# Mutating a minibinder against a Pseudomonas Cro/CI family regulator

The starting design is an 89-residue helical minibinder that rests its first and third helices against a Cro/CI family transcriptional regulator from Pseudomonas.

Target sequence: MSRITLNQFAISKGQTKAAQLLGMSQGALNKALRVGRDIFVTEASDGTFHAEEVRPFPSQNQLKKSAA

Starting design: SPLTDNQMENIFANEFYGNEDDPEEQLKIVRKYAEIFKKSPKLTEALVTRMAEVYKESPKNKDFQSKLKKLLKKYLSKKDFEEFKKLAQ

Co-folded model of the target and the binder:
């Protein structure tokens, strides 16, 4: 099972359903897309969806591309 | 070529949240998409769900809440407006 970006997930499901599946508010999901956070979604074997954010270590100021 | 319901919903969301600094523009966007979506029960349901969440997340902007509620009462069916009120509690 490959993982996909949050943007690809939101395009596939629509933002309302994507937010519901990930347990996020719709505004929070839209903001994450607009800011361009490096979030990836995987589907577990039980059919649930999980999101992970990739961040550099150690933390530093980041300029992220907006999601389109 | 026609857009899918998911594409239409995403366009609405992007327009709405993309204008977070302009509440009057956000209200114009809601009015526009309420009209566009009215023949699609799925899209109307998504609009109602989103606006109820937005309403609850704006407790300190009573002017915006009042205008949003008034707009939705005008442009939604009675059934859909009652659902909005239920979800916005």

Along binder helix 1, N6, E9 and N10 hydrogen-bond to the target backbone between A10 and T16. Binder N14 bonds to target Q15 and N30, and binder Y17 lies across target Q26, G27 and N30. In the following loop, binder E20 forms a salt bridge with target R34. From helix 3, binder R50 and E53 converge on target Q26.

Every verdict on binding comes from a predicted interface, so structures and outcomes alike are computed rather than measured. Mutations are always in the binder, and each design is compared with the parent sequence, the best so far.

## N14Y/T49H/E53Q

N14 bonds to target Q15 and N30, T49 grazes target Q26, and E53 contacts target S25 and Q26. Following these mutations, the predicted complex is far less stable. No reliable pose emerges. Tyrosine may crowd a site suited to a short polar side chain, though any of the three could be responsible.

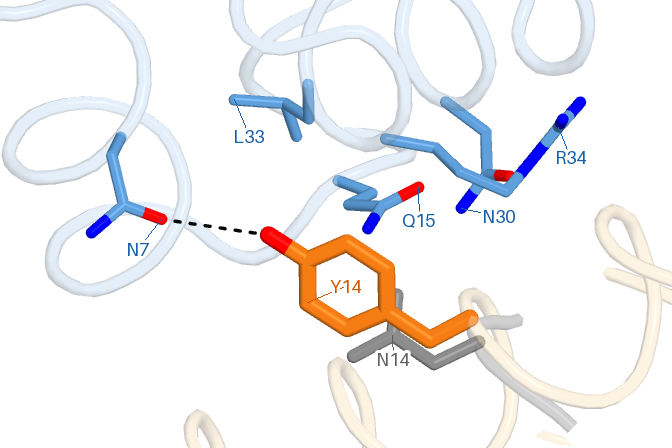
N14Y near target Q15, N30 and R34, with the old side chain gray, the new one orange and target residues blue. In every panel, a dashed line is a polar contact in that particular model; the text follows the consensus of the predictions, so the two can differ.

## N10H/Y17T

N10 bonds to the backbone of target A10 and Q15, while Y17 covers target Q26, G27 and N30. Predicted binding moves sharply downward, and the binder's placement becomes uncertain. Histidine may not reproduce the amide's bonding geometry, and threonine offers much less surface than an aromatic ring.

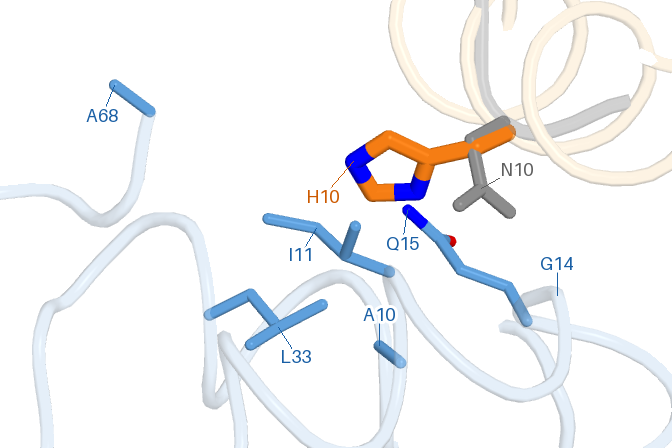
N10H overlaid on the parent pose, near target A10 and Q15.

## E9L/E20D/E57S

E9 bonds to target T16, E20 pairs with target R34, and E57 brushes target S25. When these mutations are applied, contact with the target should weaken greatly. There is no dependable structure to inspect, but leucine's side chain cannot hydrogen-bond, and aspartate may fall short of the arginine.

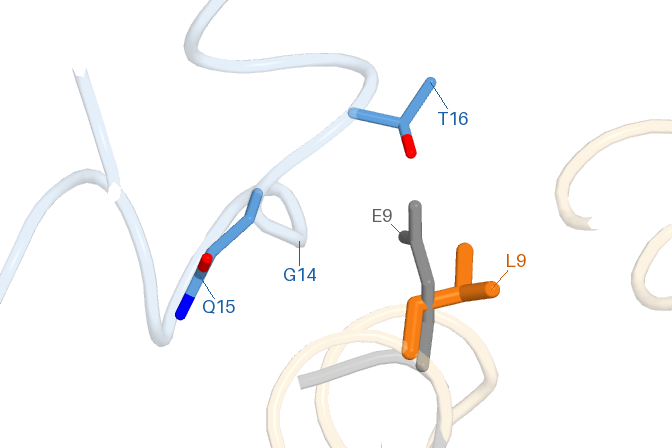
E9L overlaid on the parent pose, near target G14, Q15 and T16.

## E20D/A46S/E53K

E20 pairs with target R34, A46 skims target T16, and E53 bonds to the backbone of target Q26. This variant is predicted to lose much of its affinity and has no clear pose. Lysine cannot accept a backbone hydrogen bond as glutamate can, which is one plausible cause.

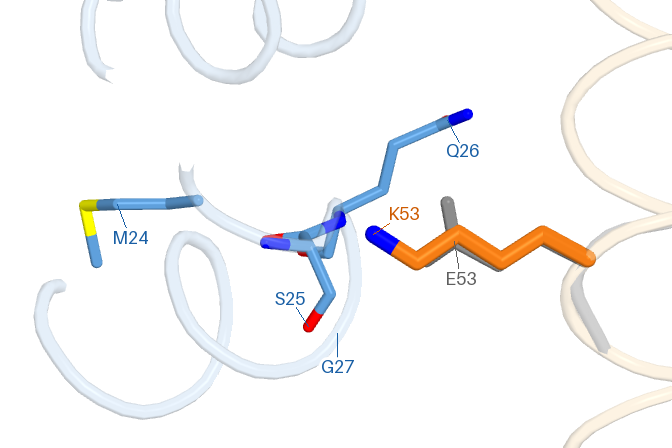
E53K overlaid on the parent pose, near target S25, Q26 and G27.

## S1G/N14D/T49S

S1 has no lasting target contact, N14 bonds to target Q15 and N30, and T49 only grazes target Q26. The model estimates that these mutations boost binding, and this design becomes the parent sequence.

D14 keeps both partners, S49 gains a hydrogen bond to target Q26, and binder N6 now rests against target K13. Aspartate may be the stronger acceptor, and the smaller serine may orient its hydroxyl more freely, but their contributions cannot be separated.

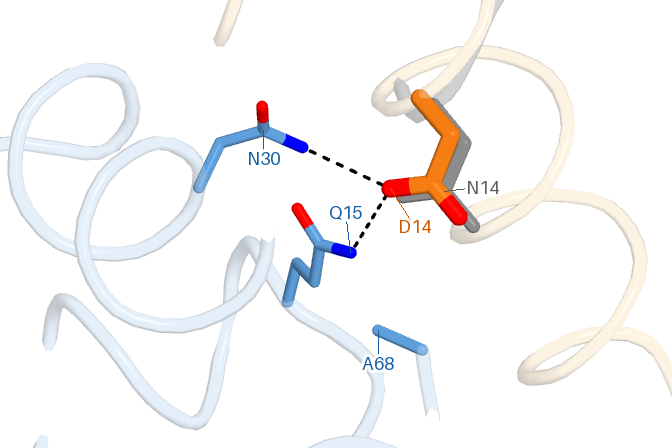
N14D beside target Q15 and N30.

## E9L/R50M/E53S

E9 bonds to target T16, R50 to target T16 and Q26, and E53 to the backbone of target Q26. Following these mutations, the modelled complex is much less stable, with no settled arrangement. Stripping polar contacts from both helices at once probably leaves too little to position them.

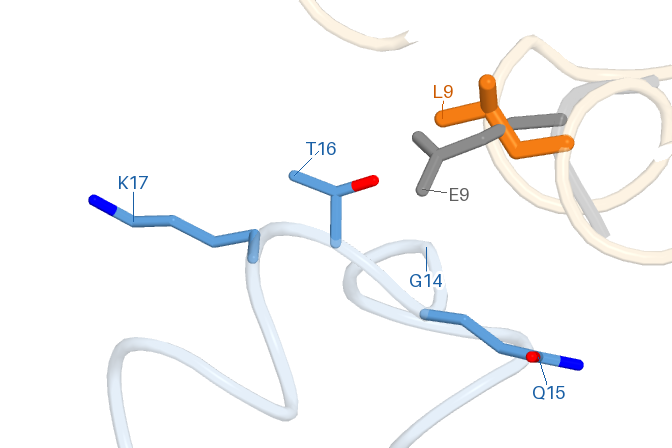
E9L overlaid on the parent pose, near target G14 through K17.

## D14P/R50E/E57K

D14 bonds to target Q15 and N30, R50 bonds to target T16 and Q26, and E57 brushes target S25. The direction for predicted binding is steeply downward, and the pose is unresolved. Proline is a reasonable suspect because it removes the carboxylate and may distort helix 1, although two charge reversals accompany it.

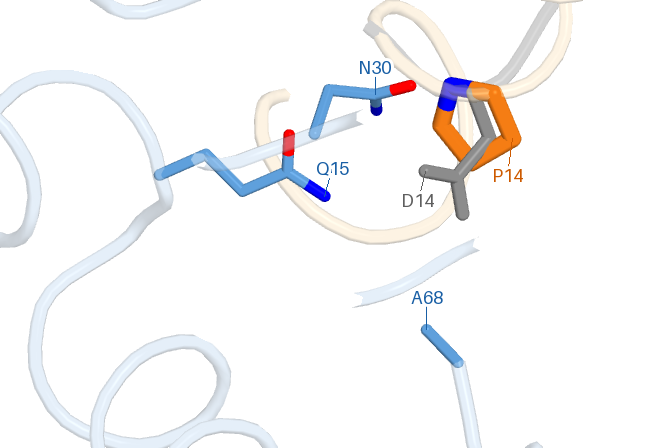
D14P overlaid on the parent pose, near target Q15 and N30.

## E9H/N10L/E20G

E9 and N10 hold the target backbone at A10, Q15 and T16, and E20 pairs with target R34. With these mutations applied, binding is expected to weaken severely. No convincing pose remains, perhaps because leucine cannot replace the amide's hydrogen bonds and glycine cannot form a salt bridge.

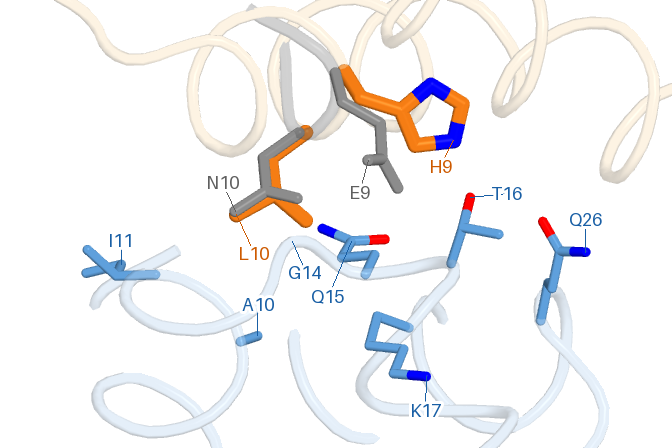
N10L and E9H overlaid on the parent pose, near target A10, Q15 and T16.

## N10K/R50Q

N10 bonds to the backbone of target A10 and Q15, and R50 reaches target T16 and Q26. The variant is expected to suffer a large loss of affinity and cannot be placed reliably. Asparagine both donates and accepts hydrogen bonds, whereas the longer lysine only donates, which may suit this backbone poorly.

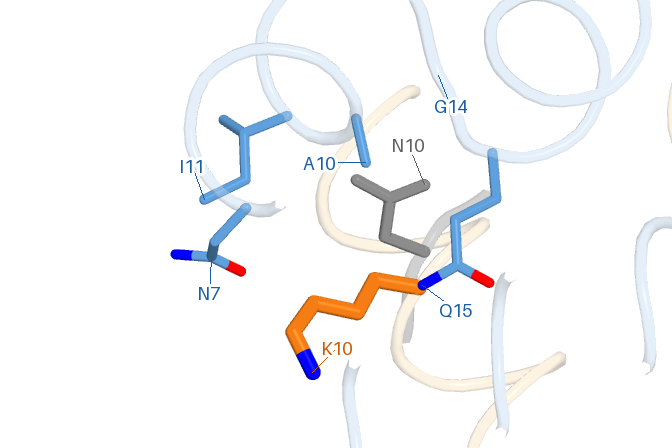
N10K beside target A10, G14 and Q15.

## E24K/K70F

Neither E24 in helix 2 nor K70 in helix 4 touches the target consistently. Following these mutations, the computed complex is more stable, and both are carried forward.

The new residues also lack steady target contacts, and binder N10 stops leaning on target G14. The contacts do not explain this gain.

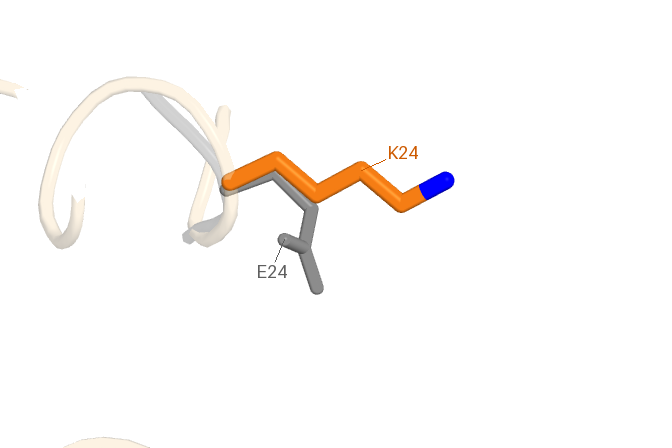
E24K, with no target residue close enough to draw.

## D14N/G18A/R50M

D14 bonds to target Q15 and N30, G18 skims target R34, and R50 bonds to target T16 and Q26. Predicted binding shows essentially no movement, so the parent sequence stays.

N14 keeps both partners and adds the backbone of target A67, while A18 remains marginal. M50 lies against target Q26 without hydrogen bonds. Binder E9 gains a bond to the backbone of target Q15, and binder Y17 gains packing against target Q26. The arginine's bonds therefore seem replaceable.

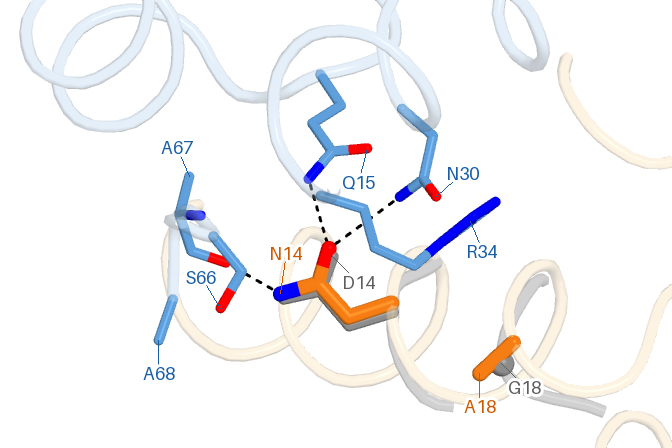
D14N and G18A near target Q15, N30, R34 and A67.

## D14Y/R50S/E53H

D14 bonds to target Q15 and N30, R50 to target T16 and Q26, and E53 to the backbone of target Q26 and G27. When all three change, modelled contact should weaken drastically. No trustworthy pose results. Tyrosine at 14 again accompanies the loss of E53, so their effects remain entangled.

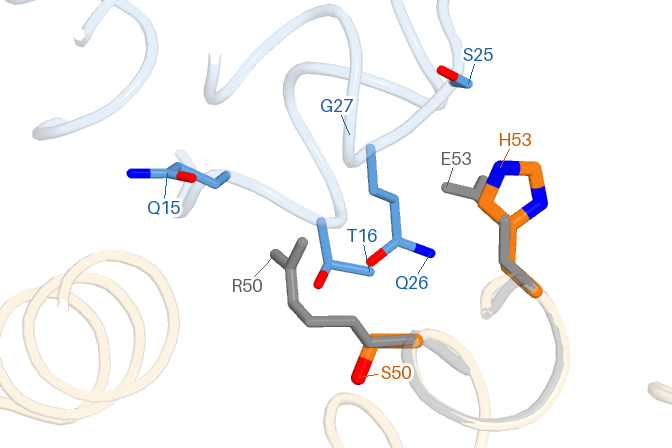
E53H and R50S overlaid on the parent pose, near target T16, Q26 and G27.

## R50M/E53D

R50 bonds to target T16 and Q26, while E53 lies along target S25 and Q26 and bonds to the target backbone at Q26 and G27. This variant is predicted to lose a great deal of affinity.

D53 bonds to target Q26 but gives up the backbone bonds and packing. Binder M50, E9 and Y17 behave as in D14N/G18A/R50M, where methionine is tolerated. That points toward E53D: the charge is unchanged, but a side chain one carbon shorter apparently cannot reach the backbone.

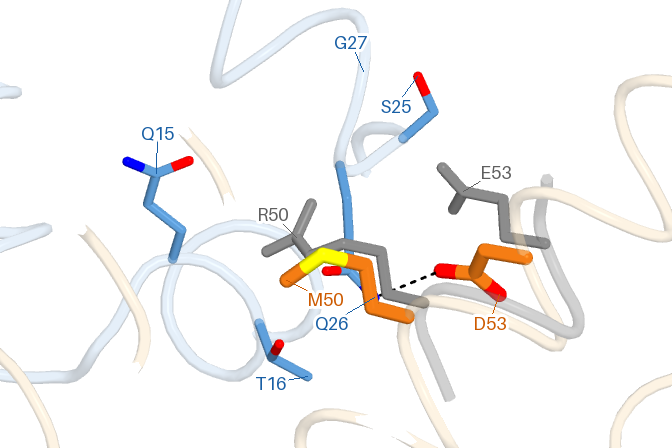
E53D and R50M near target T16, S25, Q26 and G27.

## R50M/E53D/F70K

R50 and E53, both on target Q26, change as before, and F70, which has no steady contact, reverts to lysine. The model estimates that this greatly diminishes binding. The contact changes match the previous design, and restoring K70 does not appear to offset the missing backbone bonds.

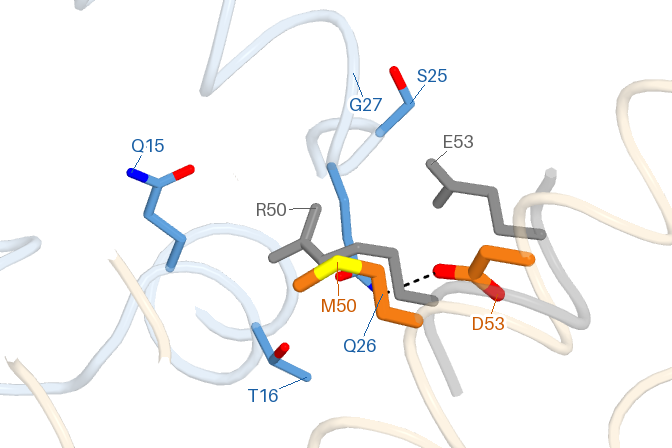
E53D and R50M beside target Q15, T16 and S25 through G27.

## Q7E/R50I/E57K

Q7 has no regular target partner, R50 bonds to target T16 and Q26, and E57 brushes target S25. Following these mutations, the predicted complex is more stable, giving a new parent sequence.

K57 hydrogen-bonds to target S25, I50 only grazes arginine's former partners, and E7 makes no steady contact. Binder E9 gains a backbone bond to target Q15, while binder N10 and Y17 regain packing against target G14 and Q26, respectively. Lysine's reach may help, and a smaller residue at 50 may let helix 1 settle, but no mutation is tested alone.

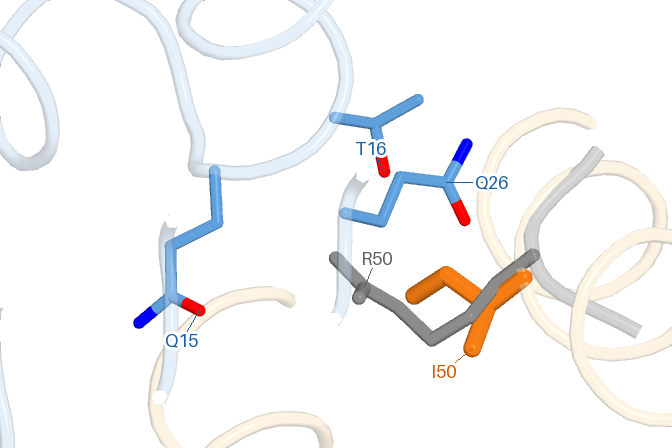
R50I near target Q15, T16 and Q26.

## N6D/E9N

N6 bonds to the backbone of target S12, and E9 contacts target G14, Q15 and T16. Predicted binding stays roughly level, and the parent sequence is retained.

D6 loses its backbone bond but rests against target K13 and G14. N9 keeps glutamate's hydrogen bonds without its packing, and binder I50 settles against target Q26. Hydrogen bonding may matter more than charge at position 9.

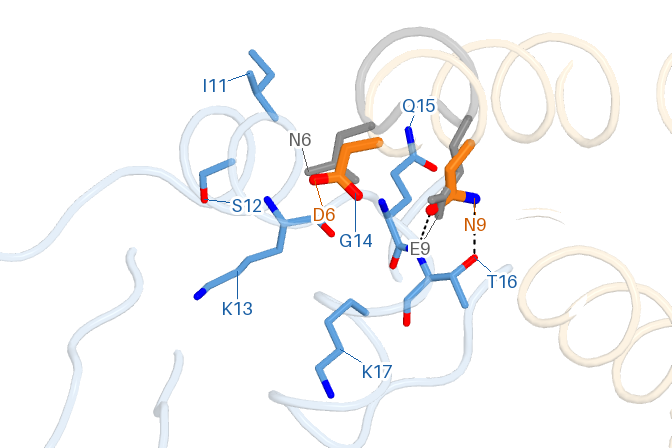
E9N and N6D along target I11 through K17.

## Y17T/E20Y

Y17 covers target Q26, G27 and N30, and E20 pairs with target R34. Once both are replaced, contact with the target is expected to weaken markedly.

T17 reaches only target N30, and Y20 finds no lasting partner. Binder S49 also loses its bond to target Q26. A new backbone hydrogen bond between binder D14 and target R34, plus binder I50 packing against target Q26, apparently cannot make up for the ring and salt bridge.

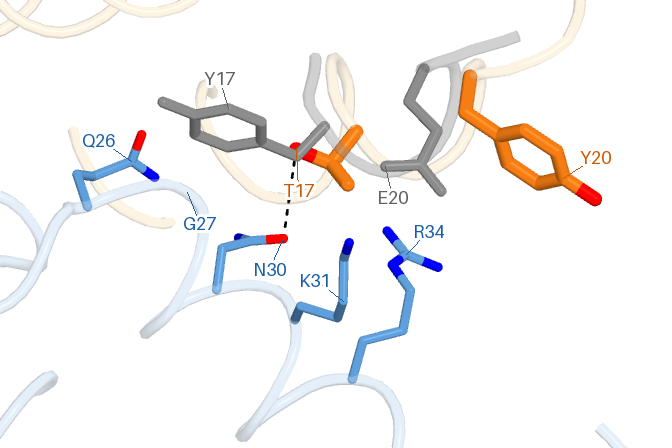
Y17T and E20Y near target Q26, N30 and R34.

## N10F/I50Y

N10 bonds to the backbone of target A10 and Q15, while I50 lightly touches target T16 and Q26. The variant is predicted to have far less affinity than the parent sequence.

F10 nestles against target I11, Q15 and L33, and Y50 against target Q26. However, position 10 loses its backbone bonds, binder D14 releases target Q15, and binder Y17 leaves target Q26. Added hydrophobic contact seems a poor trade for that network.

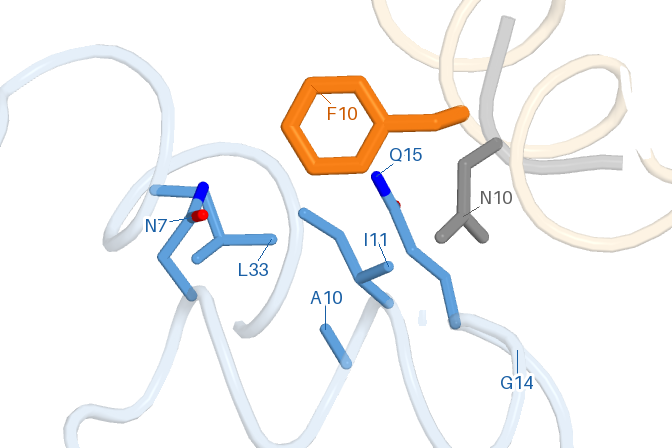
N10F among target A10, I11, Q15 and L33.

## E9T/D14T/Y17L

E9 bonds to target Q15 and T16, D14 bonds to target Q15 and N30, and Y17 spans target Q26, G27 and N30. The model estimates that binding is greatly diminished, and it finds no credible pose. The threonines may lack the necessary reach or geometry, and leucine lacks tyrosine's flat face.

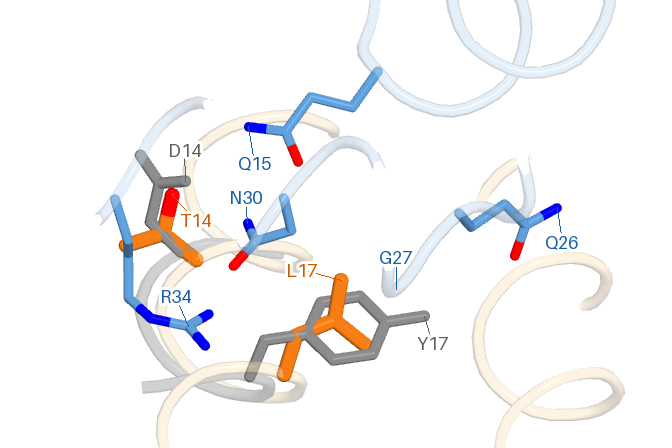
D14T and Y17L overlaid on the parent pose, near target Q15, Q26 and N30.

## The final design and what the target favors

The best design carries S1G/Q7E/N14D/E24K/T49S/R50I/E57K/K70F. It is predicted to bind far better than the starting design, with a confidently modelled interface.

Final design: GPLTDNEMENIFADEFYGNEDDPKEQLKIVRKYAEIFKKSPKLTEALVSIMAEVYKKSPKNKDFQSKLKFLLKKYLSKKDFEEFKKLAQ

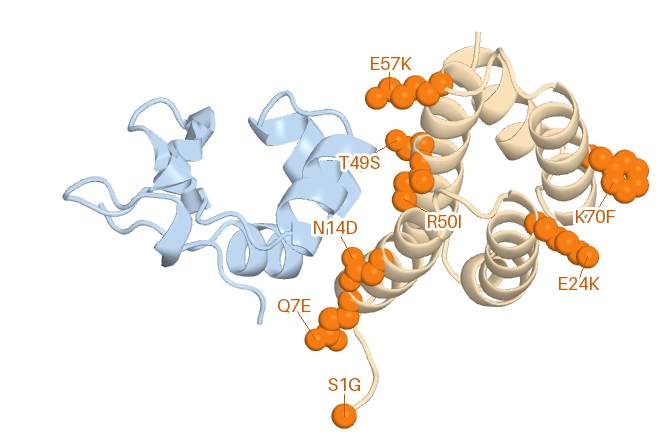
The final complex, with the target pale blue, the binder pale orange and side chains that differ from the start as orange spheres.

The predictions favor a mostly polar interface that grips the target's backbone, although the mutations come in groups and each position's role is an inference. On binder helix 1, they favor asparagine at 10 for the backbone of target A10 and Q15, and glutamate or asparagine at 9 for target Q15 and T16. Position 14 suits aspartate or asparagine, facing target Q15 and N30, while position 6 tolerates either as well. Binder Y17 supplies a broad ring over target Q26, G27 and N30, and binder E20 supplies the charge for target R34.

On binder helix 3, the predictions favor glutamate at 53, long enough to reach the backbone of target Q26 and G27. Serine at 49 and lysine at 57 add hydrogen bonds to target Q26 and S25, respectively, and position 50 can be a medium-sized hydrophobic residue.

The changes to avoid are those found in designs with large predicted losses: replacing binder N10, Y17, E20 or E53, even with a close relative, putting leucine, histidine or threonine at 9, or putting tyrosine, proline or threonine at 14.